Student: The target is bacterial N5-carboxyaminoimidazole ribonucleotide mutase: MKIQFLLGSKTDLDFTKKITQHLDEWGIDYQIKVASAHKVPELVYNIVTQNNKDIENLVYITLAGRSNGLSGVVAANSIHPVIACPPHSDKSDFMVNINSTLQMPSDTPVLTVIDPQNAAMAAIRILALRDQDLQHKVTAHIQKIKQSFN

The starting minibinder is: SEELKRVIRFYALAVRRYVKDGKEDFGFELLREFYSSFKEEGLLTPEIEEFFADTFKKNAPDLYEKFLKSQ

Where do they meet?

Tutor: The binder's first helix lies against a largely nonpolar patch formed by target V44, Y45, V48 and V73, and reaches the target loop around P105. Its second helix runs past target S67 and G69 toward P41. Every structure and outcome here comes from computation, with no assay behind it. Each variant is compared with the working design, initially the starting sequence.

Student: What does R17K do in the binder's first helix?

Tutor: It is predicted to bind worse. Arginine hydrogen-bonds to the backbone of target A76 and D107 and touches P105. Lysine keeps the D107 bond and the proline contact but loses A76. Its single amino group probably cannot bridge the site as arginine's broad tip does.

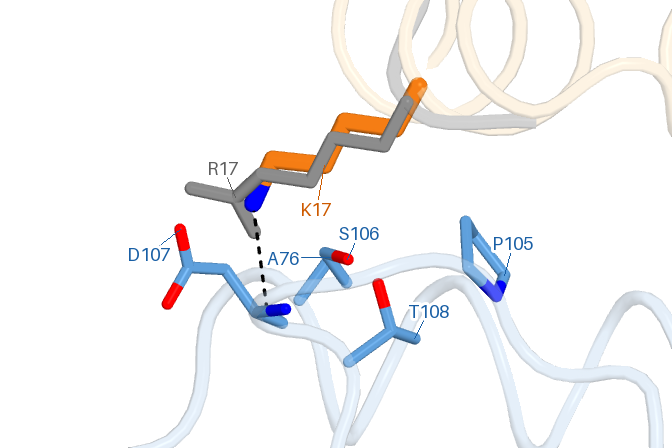
R17K near target A76, P105 and D107, with the old side chain gray, the new one orange and target residues blue. The close-ups each come from a single predicted structure, whose polar contacts are dashed; the description keeps to bonds found in a majority of the models.

Student: And E41K, in the second helix?

Tutor: The modelled interaction gets weaker. Glutamate rests against target K39 and P41. Lysine instead bonds to the K39 backbone and forms a salt bridge with target E42, while binder L43 loses its contact with P41. The new charge pair apparently does not repay the lost packing.

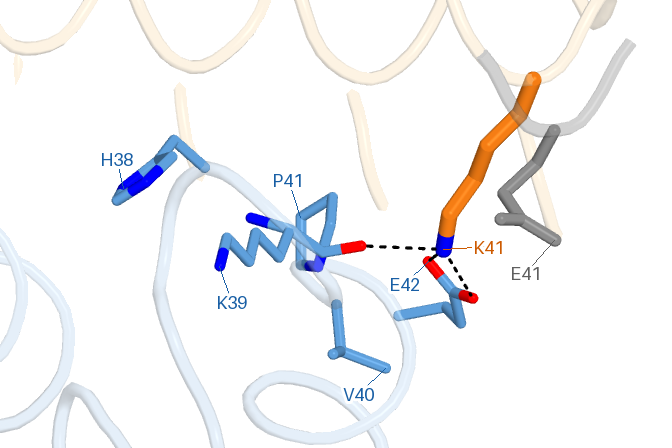
E41K beside target K39, P41 and E42.

Student: What happens with F10S?

Tutor: That edit is predicted to be deleterious. The phenylalanine lies among target V44, Y45, V48, V73 and N77, with a backbone hydrogen bond to N77. Serine makes no lasting contact, and the binder settles differently. A small polar side chain seems unable to cover this greasy patch.

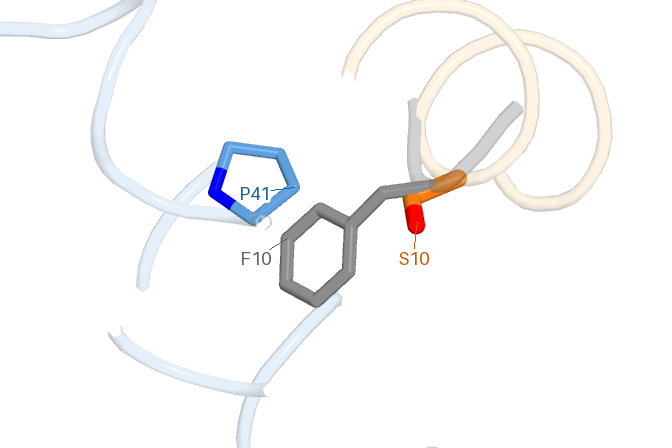
F10S near target P41, with the old binder laid onto the new pose.

Student: How about F10I, which stays hydrophobic?

Tutor: It is predicted to bind worse as well. Isoleucine keeps target V73 and picks up P41, but gives up the rest of the ring's contacts as the binder moves. That suggests the patch needs a broad shape as well as hydrophobicity.

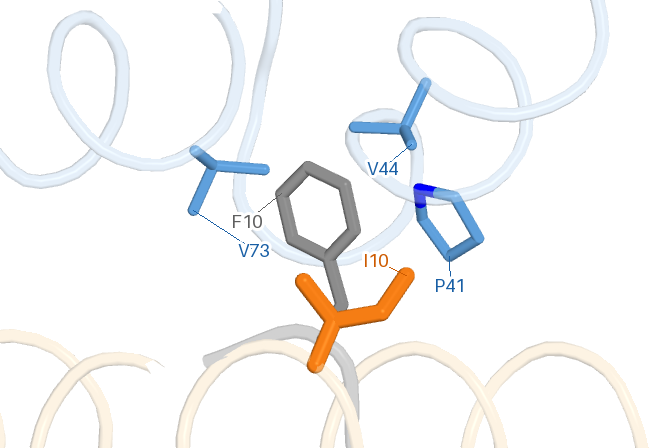
F10I with target P41, V44 and V73, the old binder laid onto the new pose.

Student: What about its neighbor, with Y11V?

Tutor: The modelled interaction gets much weaker. Tyrosine touches target V73, and with valine the binder has no reliable placement. The ring may fill space between the binder's helices and the target, though its contact with V73 hardly explains so large a loss.

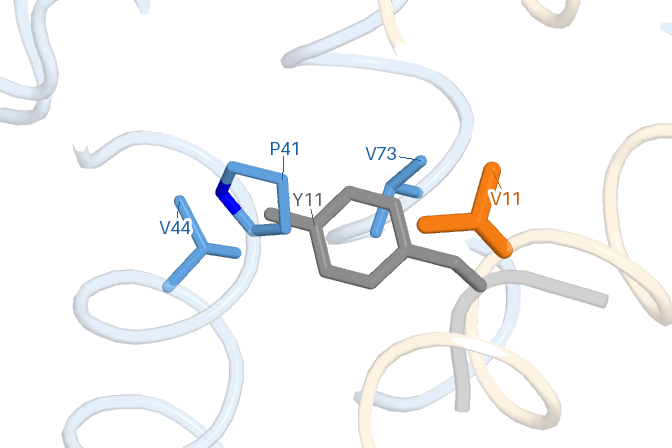
Y11V near target P41, V44 and V73.

Student: What does R32S change?

Tutor: It is predicted to be neutral. Neither arginine nor serine at this second-helix position stays in contact with the target, so the charge seems dispensable. The working design remains the starting sequence.

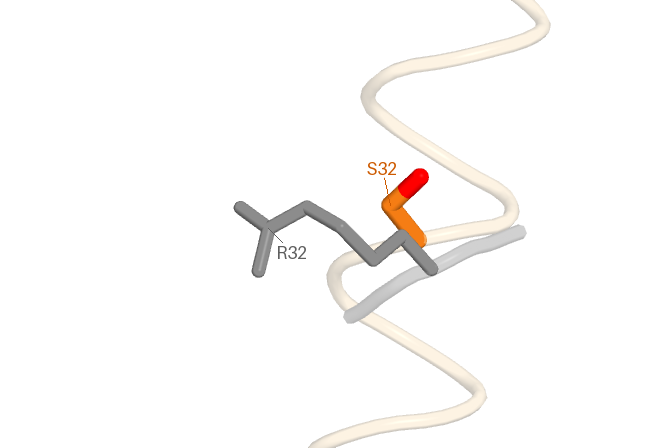
R32S, with no target residue close enough to be drawn.

Student: And L43W, in the loop after that helix?

Tutor: Predicted binding is worse. Leucine touches target P41, and tryptophan touches both P41 and E42. Elsewhere some contacts form, while binder F26 loses target S67 and binder S37 loses target A37. The bulky ring may disturb how the second helix sits.

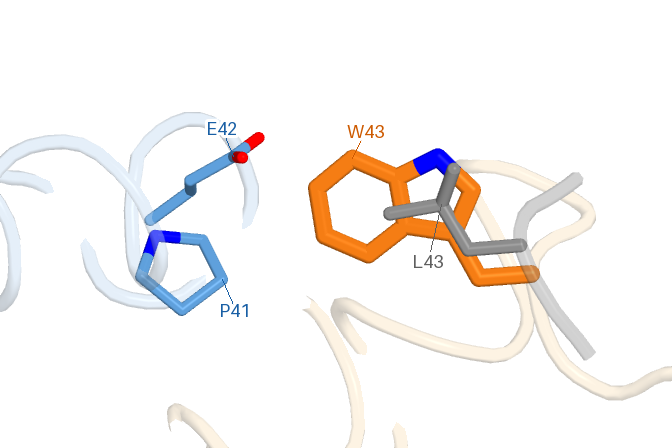
L43W beside target P41 and E42.

Student: How does Y18R fare?

Tutor: It is predicted to bind far worse. The first-helix tyrosine lies against target P105, and aromatic faces pair well with proline rings. With arginine, the complex has no dependable arrangement. A flexible, charged chain is plausibly a poor substitute for that flat surface.

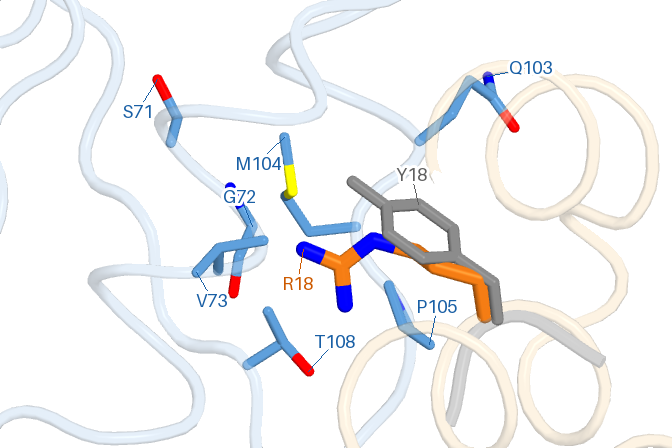
Y18R near target G72, V73 and P105, with the variant laid onto the earlier design's pose.

Student: What about V7I, early in the first helix?

Tutor: The modelled interaction weakens. Isoleucine keeps valine's contacts with target E42 and Y45 and adds P41, but binder F10 loses target V44. The extra carbon may nudge the helix enough to loosen the phenylalanine's fit.

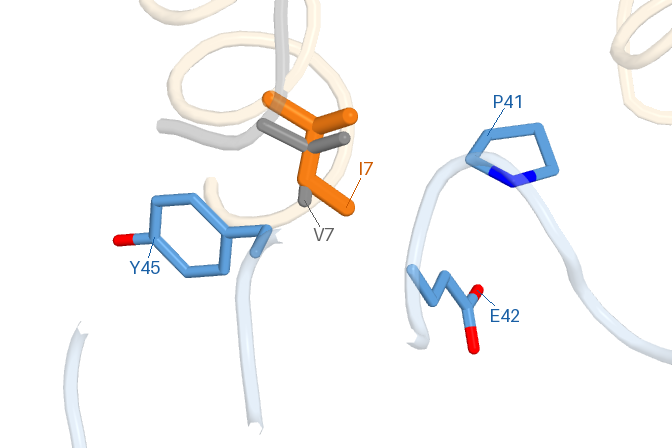
V7I with target P41, E42 and Y45.

Student: And D21L, at the other end of that helix?

Tutor: It is predicted to be strongly deleterious. Aspartate touches target P105 and hydrogen-bonds to the S106 backbone. Leucine has neither the charge nor a side chain able to make that bond, and the binder's position becomes uncertain. This spot appears to need more than nonpolar contact.

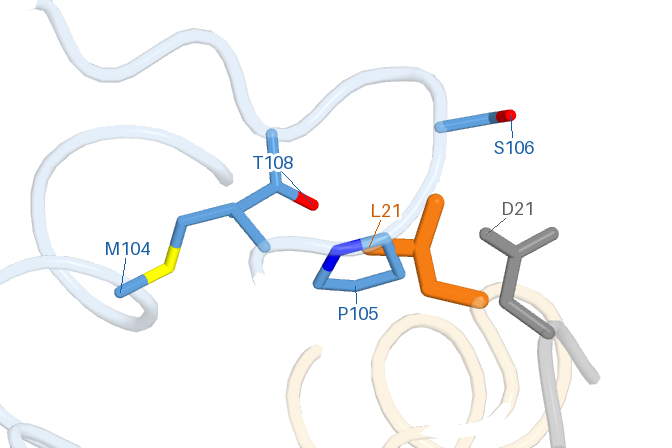
D21L near target P105 and S106, with the variant laid onto the earlier design's pose.

Student: What does E40D do?

Tutor: Predicted binding stays about the same, and the edit is not kept. Neither acid holds a contact with the target from this second-helix position, which may be why shortening it matters little.

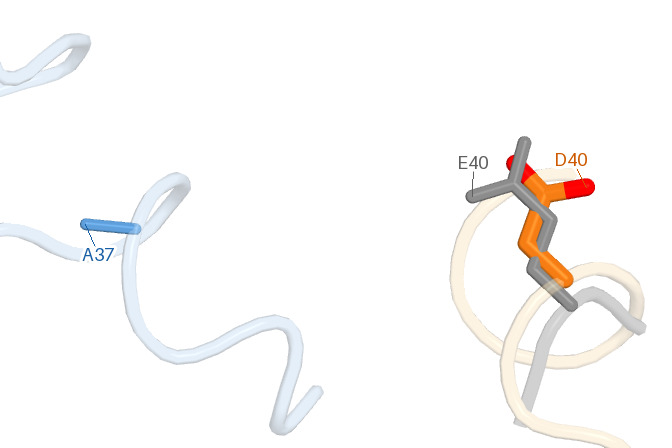
E40D near target A37.

Student: How about L30I, in the middle of the second helix?

Tutor: It is predicted to bind better, and this variant becomes the working design. Both side chains touch target G69 and V73, while some contacts elsewhere disappear, including the backbone bond from binder F10 to target N77. Isoleucine's branching may suit the surface over the glycine, but the contacts do not explain the gain.

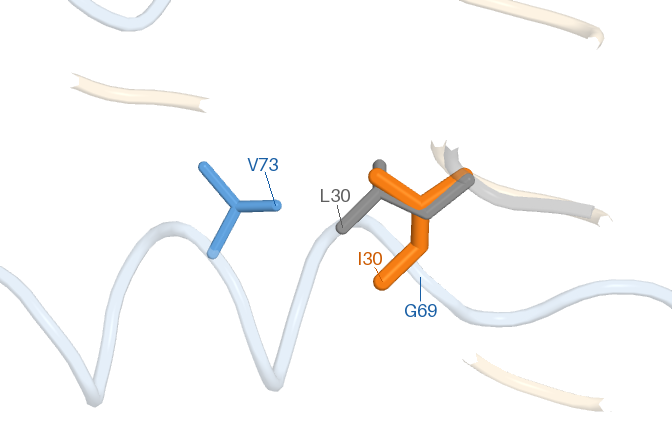
L30I against target G69 and V73.

Student: With I30 in place, what does D21N do?

Tutor: The modelled interaction becomes far weaker. Like aspartate in the working design, asparagine touches target P105 and hydrogen-bonds to both the backbone and side chain of S106, so the contacts offer no explanation. Leucine and asparagine both remove the negative charge, which suggests that the charge matters.

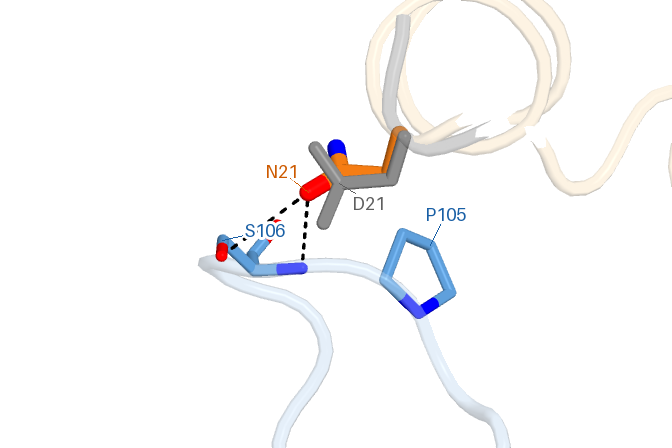
D21N beside target P105 and S106.

Student: And E40Y?

Tutor: It is predicted to be neutral. Glutamate only grazes target H38 in the working design, while tyrosine rests against it. Added contact at this edge seems to bring little, and E40 stays.

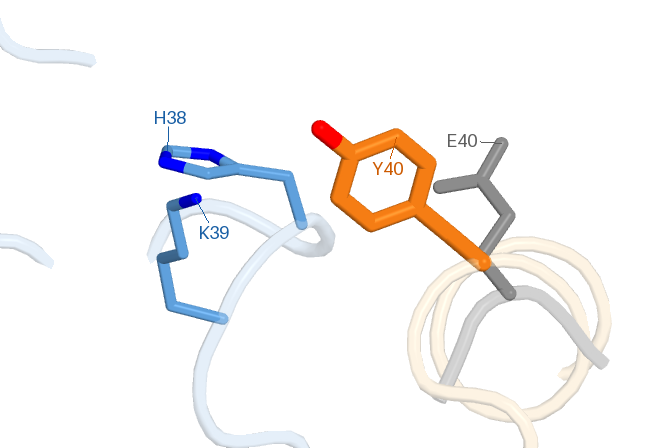
E40Y near target H38 and K39.

Student: What happens with R17N?

Tutor: It is predicted to bind far better, and it joins L30I in the working design. Asparagine gives up arginine's contacts with target A76, keeps P105 and the D107 backbone bond, and adds a hydrogen bond to T108. Binder F10 also regains its bond to target N77, and binder F26 returns to target S67. Lysine also loses A76 but gains no new partner, so a short amide that fits the loop is the likely advantage.

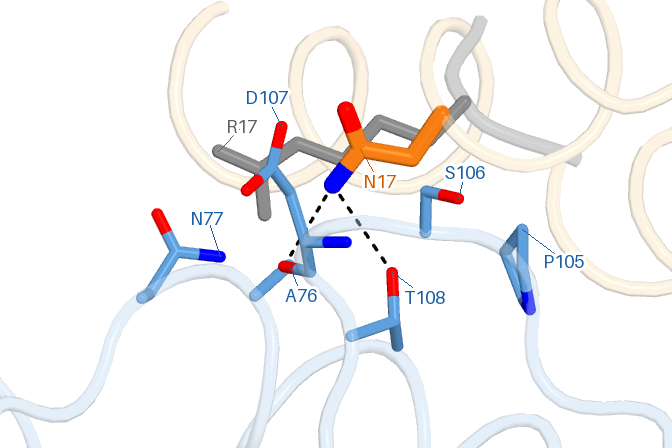
R17N with target A76, P105, D107 and T108.

Student: What about F10E on that design?

Tutor: Predicted binding is far worse. The ring now spans target V44, Y45, V48, T49, V73 and N77, whereas with glutamate no trustworthy complex emerges. Burying a charge there would be costly, and serine and isoleucine already point to a need for the ring.

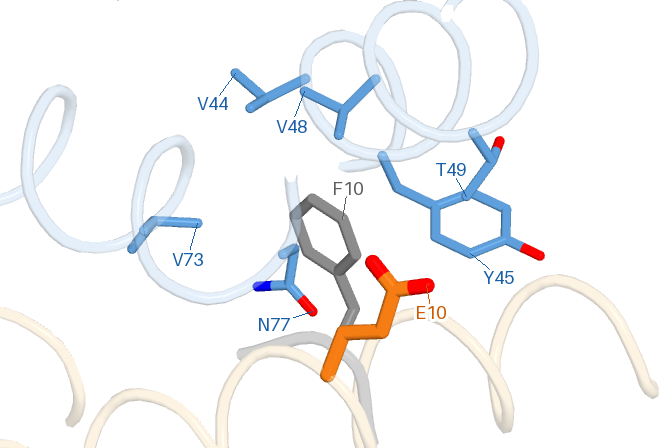
F10E near target V44, Y45, V48 and V73, with the variant laid onto the earlier design's pose.

Student: And V7E?

Tutor: That edit is predicted to be strongly deleterious. Valine lies against target E42 and Y45. Glutamate instead touches target L43 and V44 and bonds to the backbone of V44 and Y45. Meanwhile, binder F10 loses its bond to target N77, and binder N17 loses its bond to target D107. As with isoleucine, a larger side chain seems to unsettle the helix, and repulsion from target E42 may add to the cost.

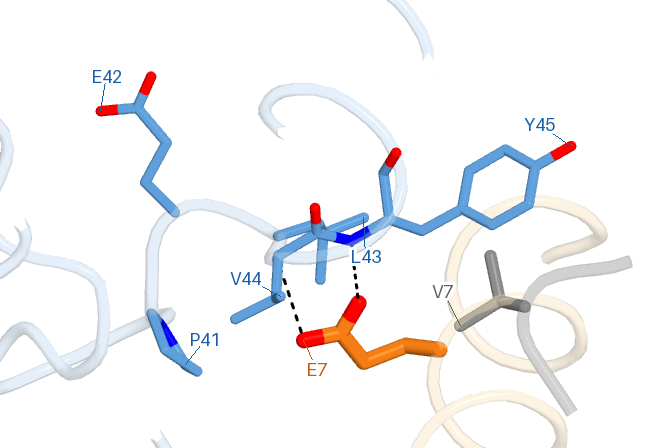
V7E among target E42, L43, V44 and Y45.

Student: Which design comes out best overall?

Tutor: The one carrying L30I and R17N, which is predicted to bind far better than the start and has a confidently modelled interface: SEELKRVIRFYALAVRNYVKDGKEDFGFEILREFYSSFKEEGLLTPEIEEFFADTFKKNAPDLYEKFLKSQ

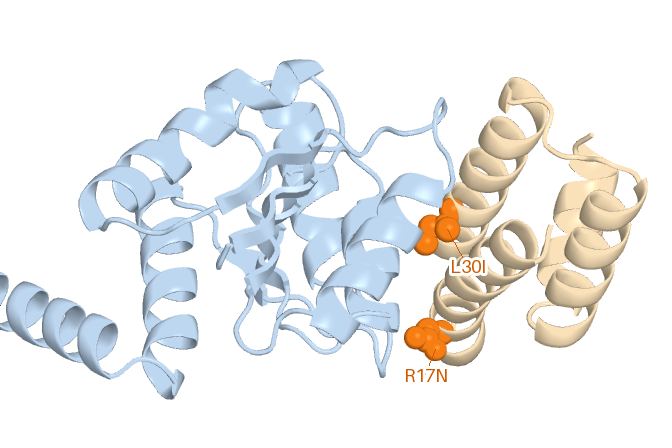
The whole final complex, with the target pale blue, the binder pale orange and the side chains that differ from the start as orange spheres.

Student: So what does this target want from a binder?

Tutor: The predictions favor a broad aromatic ring at binder position 10, over the target patch around V44, Y45, V48 and V73, with a compact valine at 7 and tyrosine at 11. At the target loop from P105 to T108, they favor a short amide at binder position 17, an aromatic face at 18 and a negatively charged aspartate at 21. Isoleucine is preferred to leucine at binder position 30, over target G69 and V73. Binder positions 32 and 40 tolerate the edits tried, without predicted gain.

The predictions argue against replacing those rings with small or charged side chains, enlarging binder positions 7 or 43, neutralizing 21, or putting lysine at 17 or 41. Around this site they reward a close fit, and an extra contact or salt bridge alone is no assurance of stronger modelled binding.